# Side-chain chemistry of a minibinder against a hemerythrin-like protein

How can a small protein cover a hydrophobic patch while accommodating the charges around it? That was the problem posed by the target, a bacterial hemerythrin-like domain-containing protein. Its largely helical site placed methionine, leucine and phenylalanine beside glutamate, arginine and lysine, whose charged groups are costly to remove from water. All structures and outcomes here came from computational prediction, and none was measured.

Target sequence: MADFDTLYEQNHRIGEMANVLSFLIKDRQMCDADITCKLFFQYVNAVNEHLDLEERTLYKPLLTHSATRKLAENFLGGSAEIKRVFKQYVRHWCKNNELHIKDHQEFLDDTNKMFELIWNRIVDESEKLYPAVKKAEARAA

Starting minibinder, 94 residues: MFFFRSKEDKKELRRKWYEVKPELRKIIKEVIKKYMDEPYDELMDEIEKIYEEKVKAKFPDLDEDEQSFLFVEFLILFAHVYAEEMEKYKKKKR

Modelled complex:
């Protein structure tokens, strides 16, 4: 059974971290601060943990029903794509668990695209994925 | 922050945070005002000191998820106070 209270809280916290990071990274000196780096990696970890929790807990009842199989496959594909993009992003901007920003504007552009990708995913989860799972779980009960 | 031991432990930590938050807001506000015209790296050093001395030290027995929760709450507070103080500062300059 999915723990939607936890999933909604994770989504809220991810959004909050993205908002604070958006503020902190705009100025290069704030961007270089140790607490900004710590928040950045907490954001990355929070997104990965959220997607992993969804993969462990949400998709089985959707995959076993023809009406929801395609929706589940689309969200699983999106999860895999986000993880791939995050891995490439982290490899590009991070070394030894620290941000190594040679071009601040490039970092801002890449990071804002990542925030948008994750925000769009979070919205889709709340509007489409979670309602479908709740309906599927109610049917099986 | 995502894997509290129980929902009751999470509620208790959140309540304790709200008890200390008003004093932290005051301290953060004064530091922001003091460093408004200074380089941002000096402001961030002071904000980190506040976190270490007034937040981490006050909650010494937290696990990793609980520490992450307070760290994020602290930075949310900082960002909010900064936005408020910057808006006031810009209005005085107009």

The starting binder laid helix 3 across the site, with further contacts from helices 1 and 2. Each variant was built on the running best, initially this design, and compared with it. Residues belong to the binder unless identified as the target's.

## Variant 1: p.Lys10Val and p.Glu48Ile

Lys10, in helix 1, lay against target Glu9 and formed a salt bridge with it. Glu48, in helix 2, touched target Ile35 near the like charge of target Asp34. Making both hydrophobic was predicted to destabilize the complex severely. No reliable binding arrangement emerged, so removal of the salt bridge was only a possible explanation.

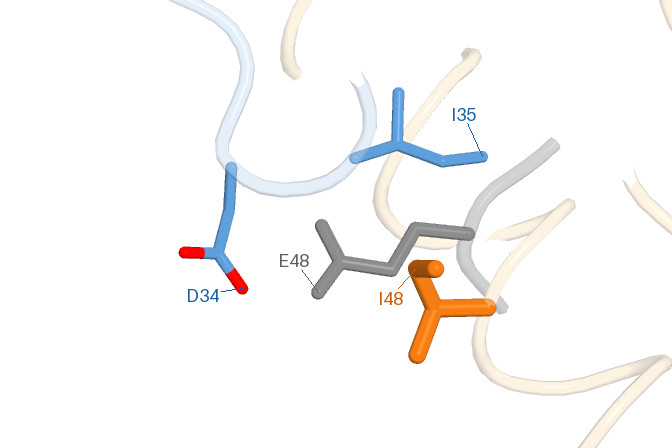
The p.Glu48Ile substitution, with the old side chain in gray, the new in orange, and target Asp34 and Ile35 in blue. These views use one predicted model apiece and draw its polar contacts as dashes; a bond that most other predictions lack is treated as absent in the text.

## Variant 2: p.Met44Phe and p.Val72Gln

Met44, in helix 2, rested on target Met30, Ala33 and Ile35, while Val72, in helix 3, met target Arg13 and Met17. The modelled interaction got weaker. Phe44 exchanged target Ala33 for Leu24, and Gln72 hydrogen-bonded to target Arg13 and Gln42. Those bonds may not have repaid the cost of drawing an amide out of water, although the rigid phenyl ring could also have contributed.

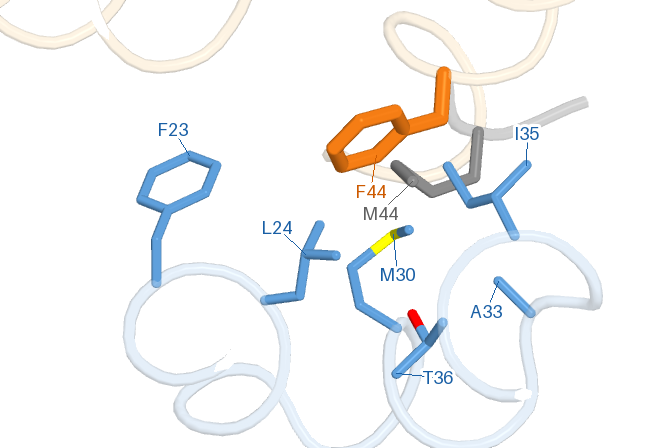
The p.Met44Phe substitution among target Leu24, Met30, Ala33 and Ile35.

## Variant 3: p.Met1Ser and p.Arg14Tyr

Met1, in the N-terminal loop, had no lasting partner, and Arg14, in helix 1, formed a salt bridge with target Glu9. Predicted binding was stronger, and this variant became the running best.

Ser1 hydrogen-bonded to target Glu49, while Tyr14 made no consistent contact. Phe3 now settled against target Glu9 and Arg13, and Phe4 against target Leu53, although Ser68 and Phe71 loosened their hold on target Gln42. Recruiting the loop plausibly outweighed the losses, but neither substitution could be credited alone.

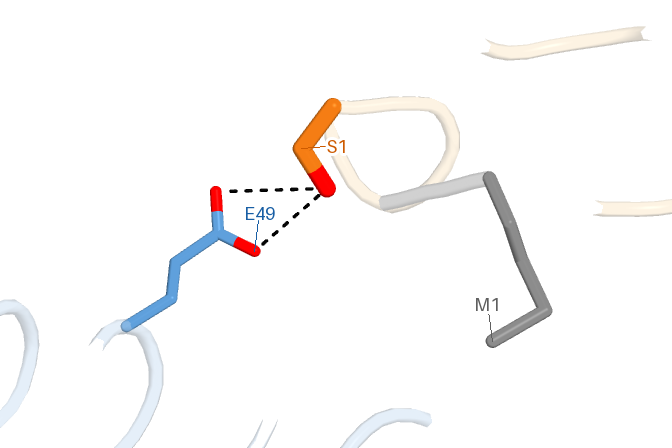
The p.Met1Ser substitution near target Glu49, with the old binder superimposed on the new pose.

## Variant 4: p.Met44Ala and p.Ala79Gly

Met44 covered target Met30, Ala33 and Ile35, and Ala79, in helix 3, touched target Val20 and Phe23. Shortening both was disfavored by the calculation. Ala44 no longer reached target Ala33, and Gly79 merely grazed target Val20. Less hydrophobic surface was probably buried, and glycine's flexibility may also have unsettled the helix.

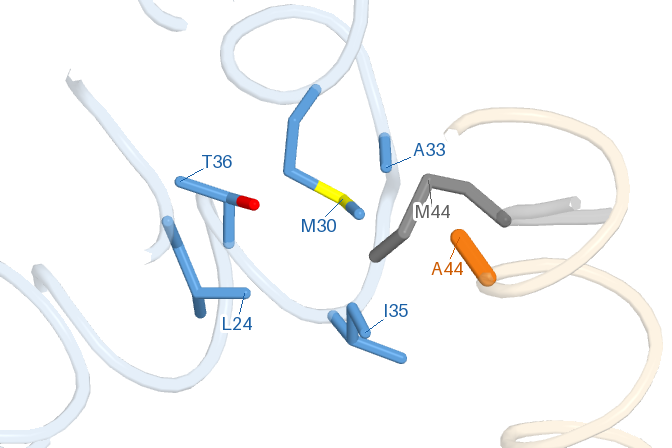
The p.Met44Ala substitution beside target Met30, Ala33 and Ile35.

## Variant 5: p.Glu48Met and p.Phe71Trp

Glu48 sat by target Asp34 and Ile35, and Phe71, in helix 3, nestled among target Ile35, Lys38 and Leu39. This variant was predicted to bind far more weakly. The binder could not be placed with confidence, leaving no contacts to interpret. The larger indole may have fitted poorly, or the loss of Glu48 may have mattered.

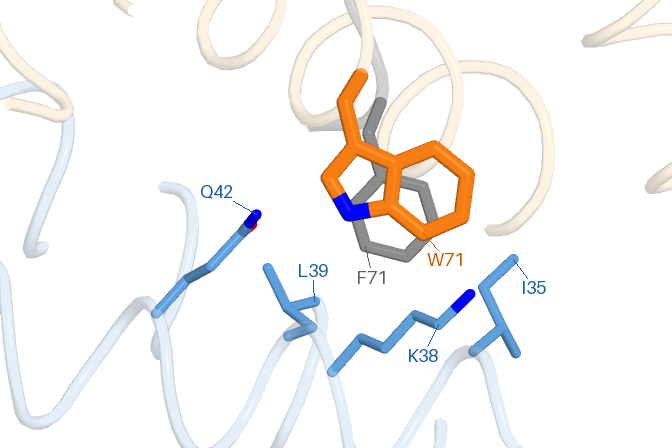
The p.Phe71Trp substitution with target Ile35, Lys38, Leu39 and Gln42.

## Variant 6: p.Ser1His and p.Val72Ser

Ser1 hydrogen-bonded to target Glu49, and Val72 lay against target Arg13 and Met17. The modelled interaction got much weaker. His1 only brushed target Glu49, and Phe4 left target Thr6 and Leu53. Ser72 hydrogen-bonded to target Arg13 but lost target Met17. A loosened loop and reduced nonpolar contact were both plausible causes.

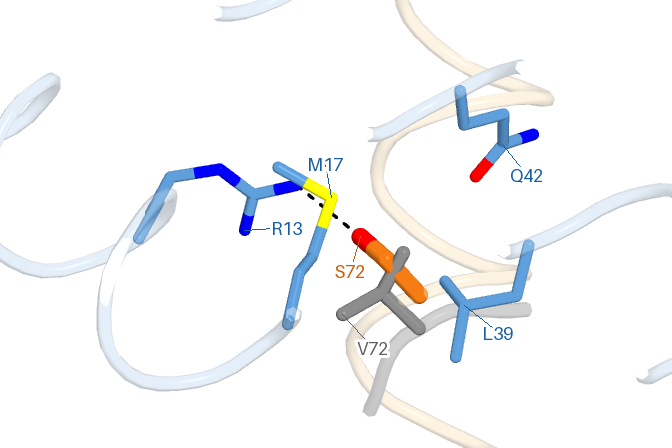
The p.Val72Ser substitution near target Arg13 and Met17.

## Variant 7: p.Val72Leu and p.Glu73Tyr

Val72 touched target Arg13 and Met17. Its neighbor Glu73 formed a salt bridge with that arginine, despite lying near target Glu16. The calculation strongly disfavored the pair of substitutions. Leu72 kept valine's partners, whereas Tyr73 offered target Arg13 a hydrogen bond in place of an opposite charge. The lost salt bridge was therefore the likelier cause.

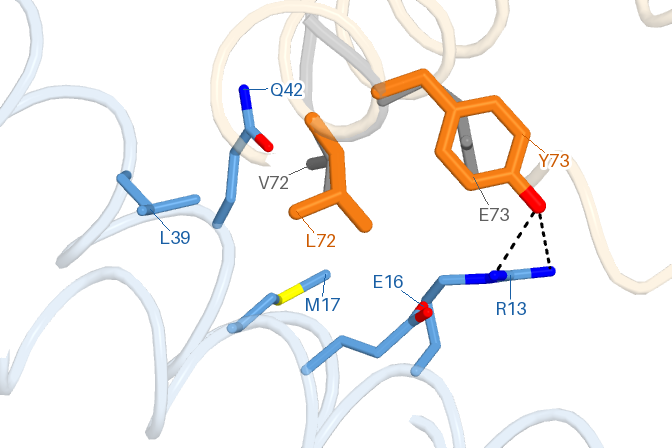
The p.Val72Leu and p.Glu73Tyr substitutions facing target Arg13, Glu16 and Met17.

## Variant 8: p.Phe71Val and p.Ala79Gly

Phe71 contacted target Ile35, Lys38 and Leu39, and Ala79 met target Val20 and Phe23. Predicted binding was much weaker. Val71 found no stable partner, Gly79 scarcely reached target Val20, and the binder shifted, with Phe3 leaving target Glu9, Gln10 and Arg13. Bulk along helix 3 apparently helped to position the whole binder.

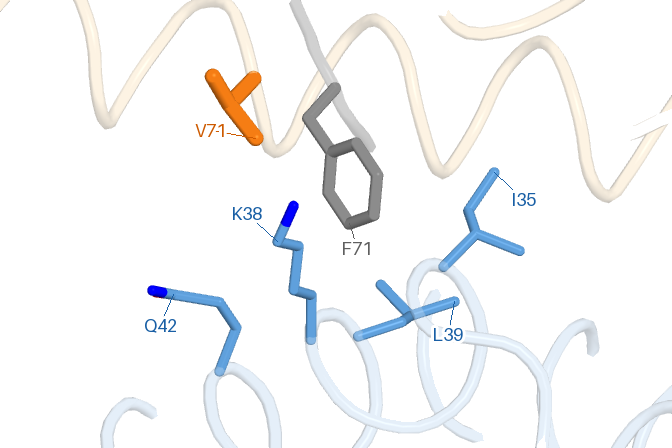
The p.Phe71Val substitution opposite target Ile35, Lys38, Leu39 and Gln42.

## Variant 9: p.Tyr40Trp and p.Glu52Phe

In helix 2, Tyr40 rested on target Asp27 and Met30 and made a backbone hydrogen bond with target Gln29. Glu52 just reached target Lys38. The substitutions were predicted to destabilize the complex greatly. Trp40 hydrogen-bonded to target Asp27 instead of Gln29, and Phe52 had no steady partner. Asp41 lost target Gln29 and Met44 lost target Ala33, suggesting that helix 2 sat less snugly.

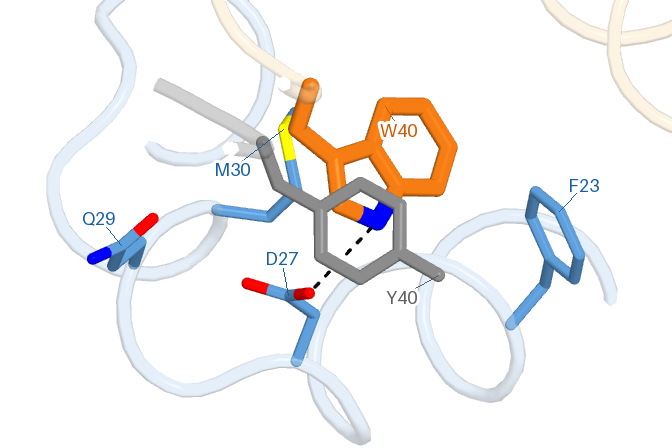
The p.Tyr40Trp substitution beside target Asp27, Gln29 and Met30.

## Variant 10: p.Val72Glu and p.Tyr82Lys

Val72 met target Arg13 and Met17, while Tyr82, farther along helix 3, covered target Phe23 and Met30. The variant was predicted to bind much more weakly. Glu72 gained a salt bridge to target Arg13 and a hydrogen bond to target Gln42, but Lys82 lost target Met30. Placing charges against nonpolar surface probably cost more than the new bonds returned.

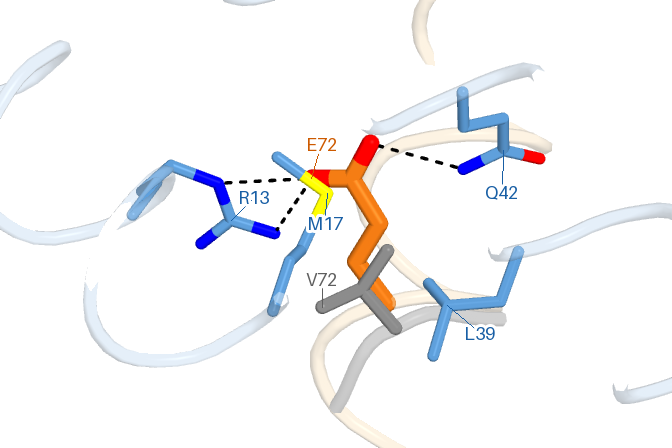
The p.Val72Glu substitution with target Arg13, Met17 and Gln42.

## Variant 11: p.Ser68Asn and p.Ala79Lys

Ser68, in helix 3, made only glancing contact with target Gln42, and Ala79 touched target Val20 and Phe23. These substitutions were predicted to stabilize the complex, and both were carried forward in the running best.

Asn68 lay against target Gln42 and hydrogen-bonded to it. Lys79 kept alanine's partners and added target Asn19. Extra reach may have helped at either position: asparagine extends farther than serine, and lysine can lay its hydrocarbon chain on a surface while its charge stays in water.

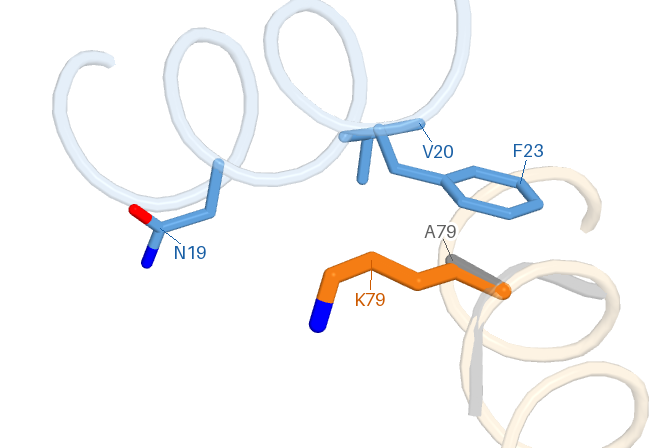
The p.Ala79Lys substitution alongside target Asn19, Val20 and Phe23.

## Variant 12: p.Lys10Tyr and p.Glu48Asp

Lys10 paired with target Glu9, and Glu48 touched target Ile35 near target Asp34. The modelled interaction got weaker. Asp48 kept target Ile35 and avoided the like charge, but Tyr10 held no partner, and Phe3 and Phe4 lost some contacts. A new salt bridge between Lys7 and target Asp5 apparently did not compensate.

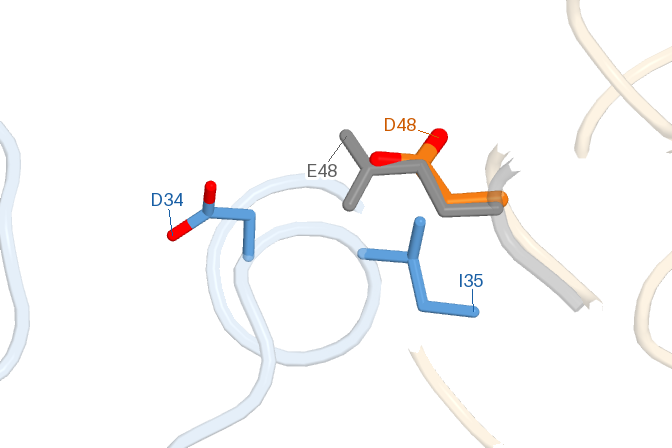
The p.Glu48Asp substitution next to target Asp34 and Ile35.

## Variant 13: p.Phe3Leu and p.Tyr40Arg

Phe3 lay across target Glu9, Gln10 and Arg13, and Tyr40 engaged target Asp27, Gln29 and Met30. Predicted binding was essentially unchanged, so the running best stood. Both new residues preserved their predecessors' contacts, including the backbone hydrogen bond with target Gln29. Neither position seemed to require an aromatic ring.

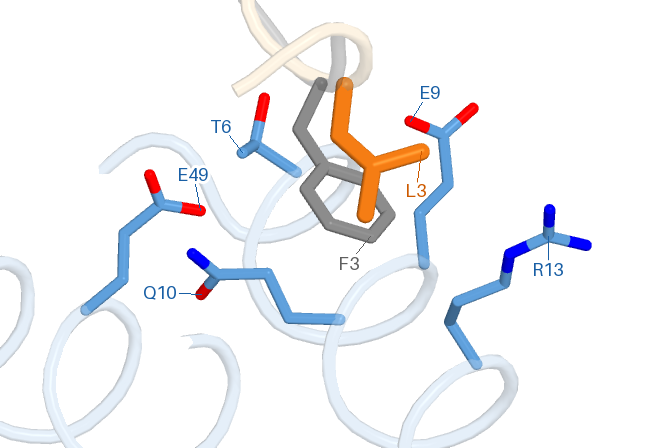
The p.Phe3Leu substitution by target Glu9, Gln10 and Arg13.

## Variant 14: p.Phe3Leu and p.Val72Leu

Phe3 contacted target Glu9, Gln10 and Arg13, and Val72 touched target Arg13 and Met17. The calculation showed no clear preference, and neither substitution was kept. Leu3 retained target Gln10 and made a backbone hydrogen bond with target Thr6, while Leu72 met target Glu16 and Met17. This tolerance of Leu72 pointed again to p.Glu73Tyr as the liability in variant 7.

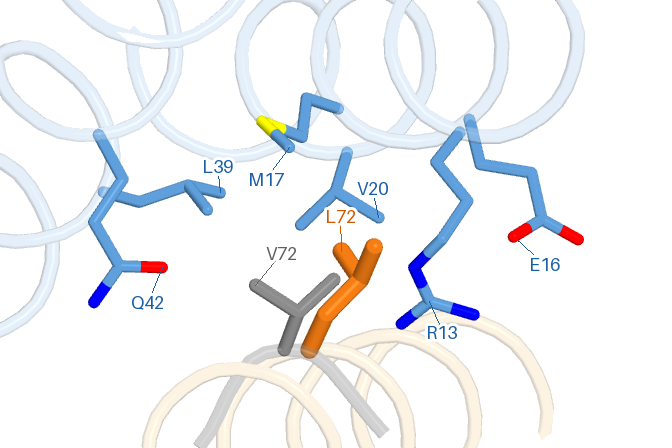
The p.Val72Leu substitution among target Arg13, Glu16, Met17 and Val20.

## Variant 15: p.Phe3Leu and p.Lys92Ala

Phe3 rested on target Glu9, Gln10 and Arg13, whereas Lys92, late in helix 3, had no regular partner. The modelled interaction stayed about as strong, and the running best was retained. Ala92 remained uninvolved. Leu3 lost target Arg13, perhaps offset by new contacts from Ser1 and Phe4 to target Glu49.

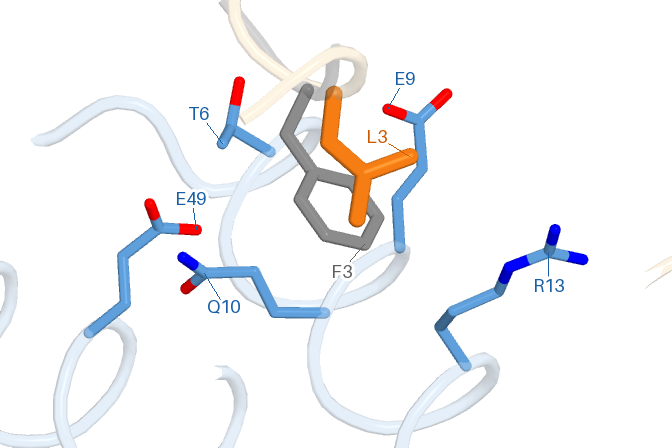
The p.Phe3Leu substitution with target Glu9, Gln10, Arg13 and Glu49.

## Variant 16: p.Tyr40Arg and p.Ile47Glu

Tyr40 engaged target Asp27, Gln29 and Met30, and Ile47, also in helix 2, skimmed target Ile35. Predicted binding was far weaker. Arg40 now lay on target Phe23 and Met30, and Glu47 pressed against target Ile35. The Lys10 salt bridge and Asn68 hydrogen bond disappeared. Because Arg40 had been tolerated in variant 13, the likelier problem was a carboxylate in the hydrophobic setting of position 47.

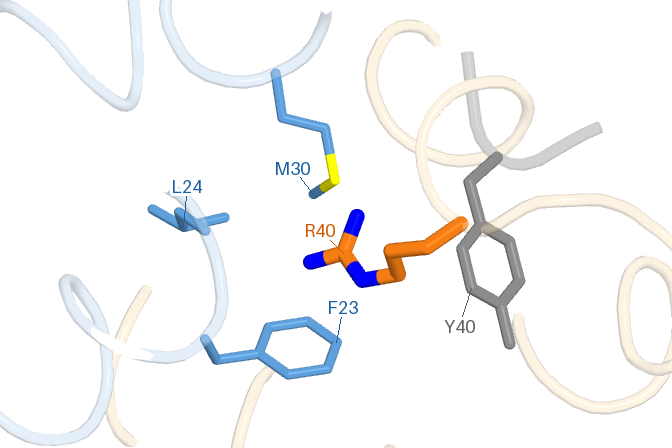
The p.Tyr40Arg substitution near target Phe23, Leu24 and Met30, with the old binder superimposed on the new pose.

## Variant 17: p.Ser1Lys and p.Phe3Tyr

Ser1 hydrogen-bonded to target Glu49, and Phe3 spanned target Glu9, Gln10 and Arg13. The substitutions left the predicted stability of the complex about the same and were not adopted. Lys1 formed a salt bridge with target Glu49, and Tyr3 kept phenylalanine's partners. Water may have screened the new ion pair, making it worth little more than the hydrogen bond.

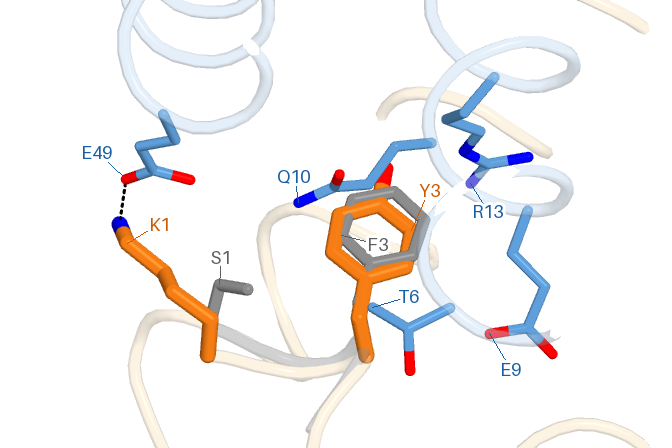
The p.Ser1Lys and p.Phe3Tyr substitutions with target Glu9, Gln10, Arg13 and Glu49.

## Variant 18: p.Glu48Lys and p.Asn68Tyr

Glu48 lay by target Asp34 and Ile35, and Asn68 hydrogen-bonded to target Gln42. This combination was heavily disfavored by the calculation, which gave no trustworthy pose to explain why. Tyrosine may have crowded target Gln42. However, every variant lacking an acid at position 48 had ended this way, hinting at a role for that charge.

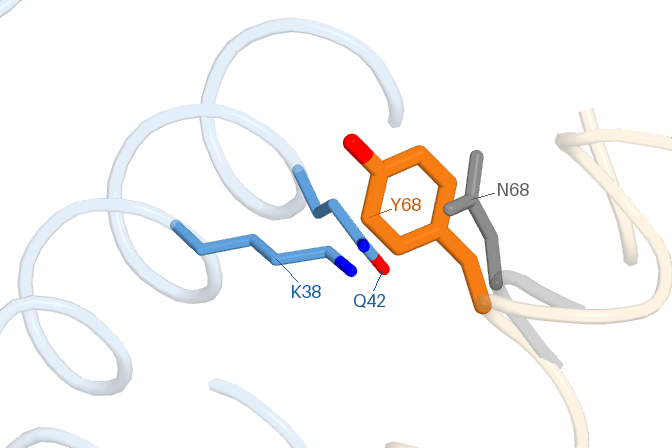
The p.Asn68Tyr substitution near target Lys38 and Gln42, with the variant superimposed on the earlier design's pose.

## The final design

Variant 11 was the best overall, carrying p.Met1Ser, p.Arg14Tyr, p.Ser68Asn and p.Ala79Lys. It was predicted to bind far more tightly than the starting design, through a confidently modelled interface.

Final sequence: SFFFRSKEDKKELYRKWYEVKPELRKIIKEVIKKYMDEPYDELMDEIEKIYEEKVKAKFPDLDEDEQNFLFVEFLILFKHVYAEEMEKYKKKKR

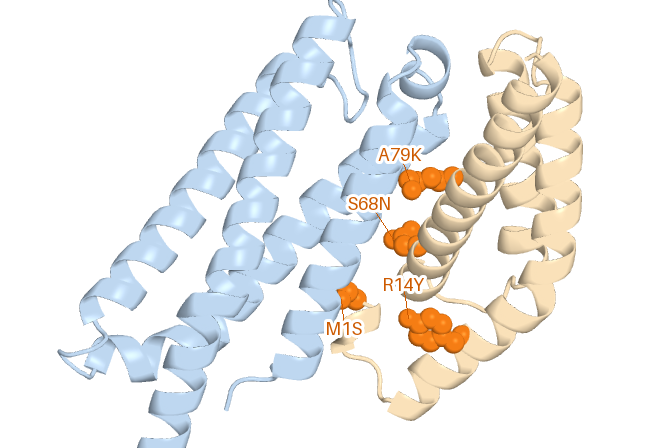
The whole final complex, with the target in pale blue, the binder in pale orange, and side chains that differ from the start as orange spheres.

## What this target wants from a binder

The predictions favored a hydrophobic center built from Phe71, Val72, Leu75, Ile76, Phe78 and Tyr82, supported by Met44. Position 72 accepted valine or leucine against target Met17, and position 79 suited a side chain long enough to reach target Asn19. Tyrosine or arginine served at position 40.

Around that center, they favored matched polar partners: Lys10 for target Glu9, Glu73 for target Arg13, Asn68 for target Gln42, and serine or lysine at position 1 for target Glu49. The loop also contributed Phe4 and an aromatic residue or leucine at position 3.

Because substitutions came in pairs, individual preferences remained inferences. With that caution, the predictions argued against polar residues at position 72, glycine at 79, resizing Phe71, introducing charge at 47 or 82, and removing the acid at 48, even though it lay near a like charge on the target.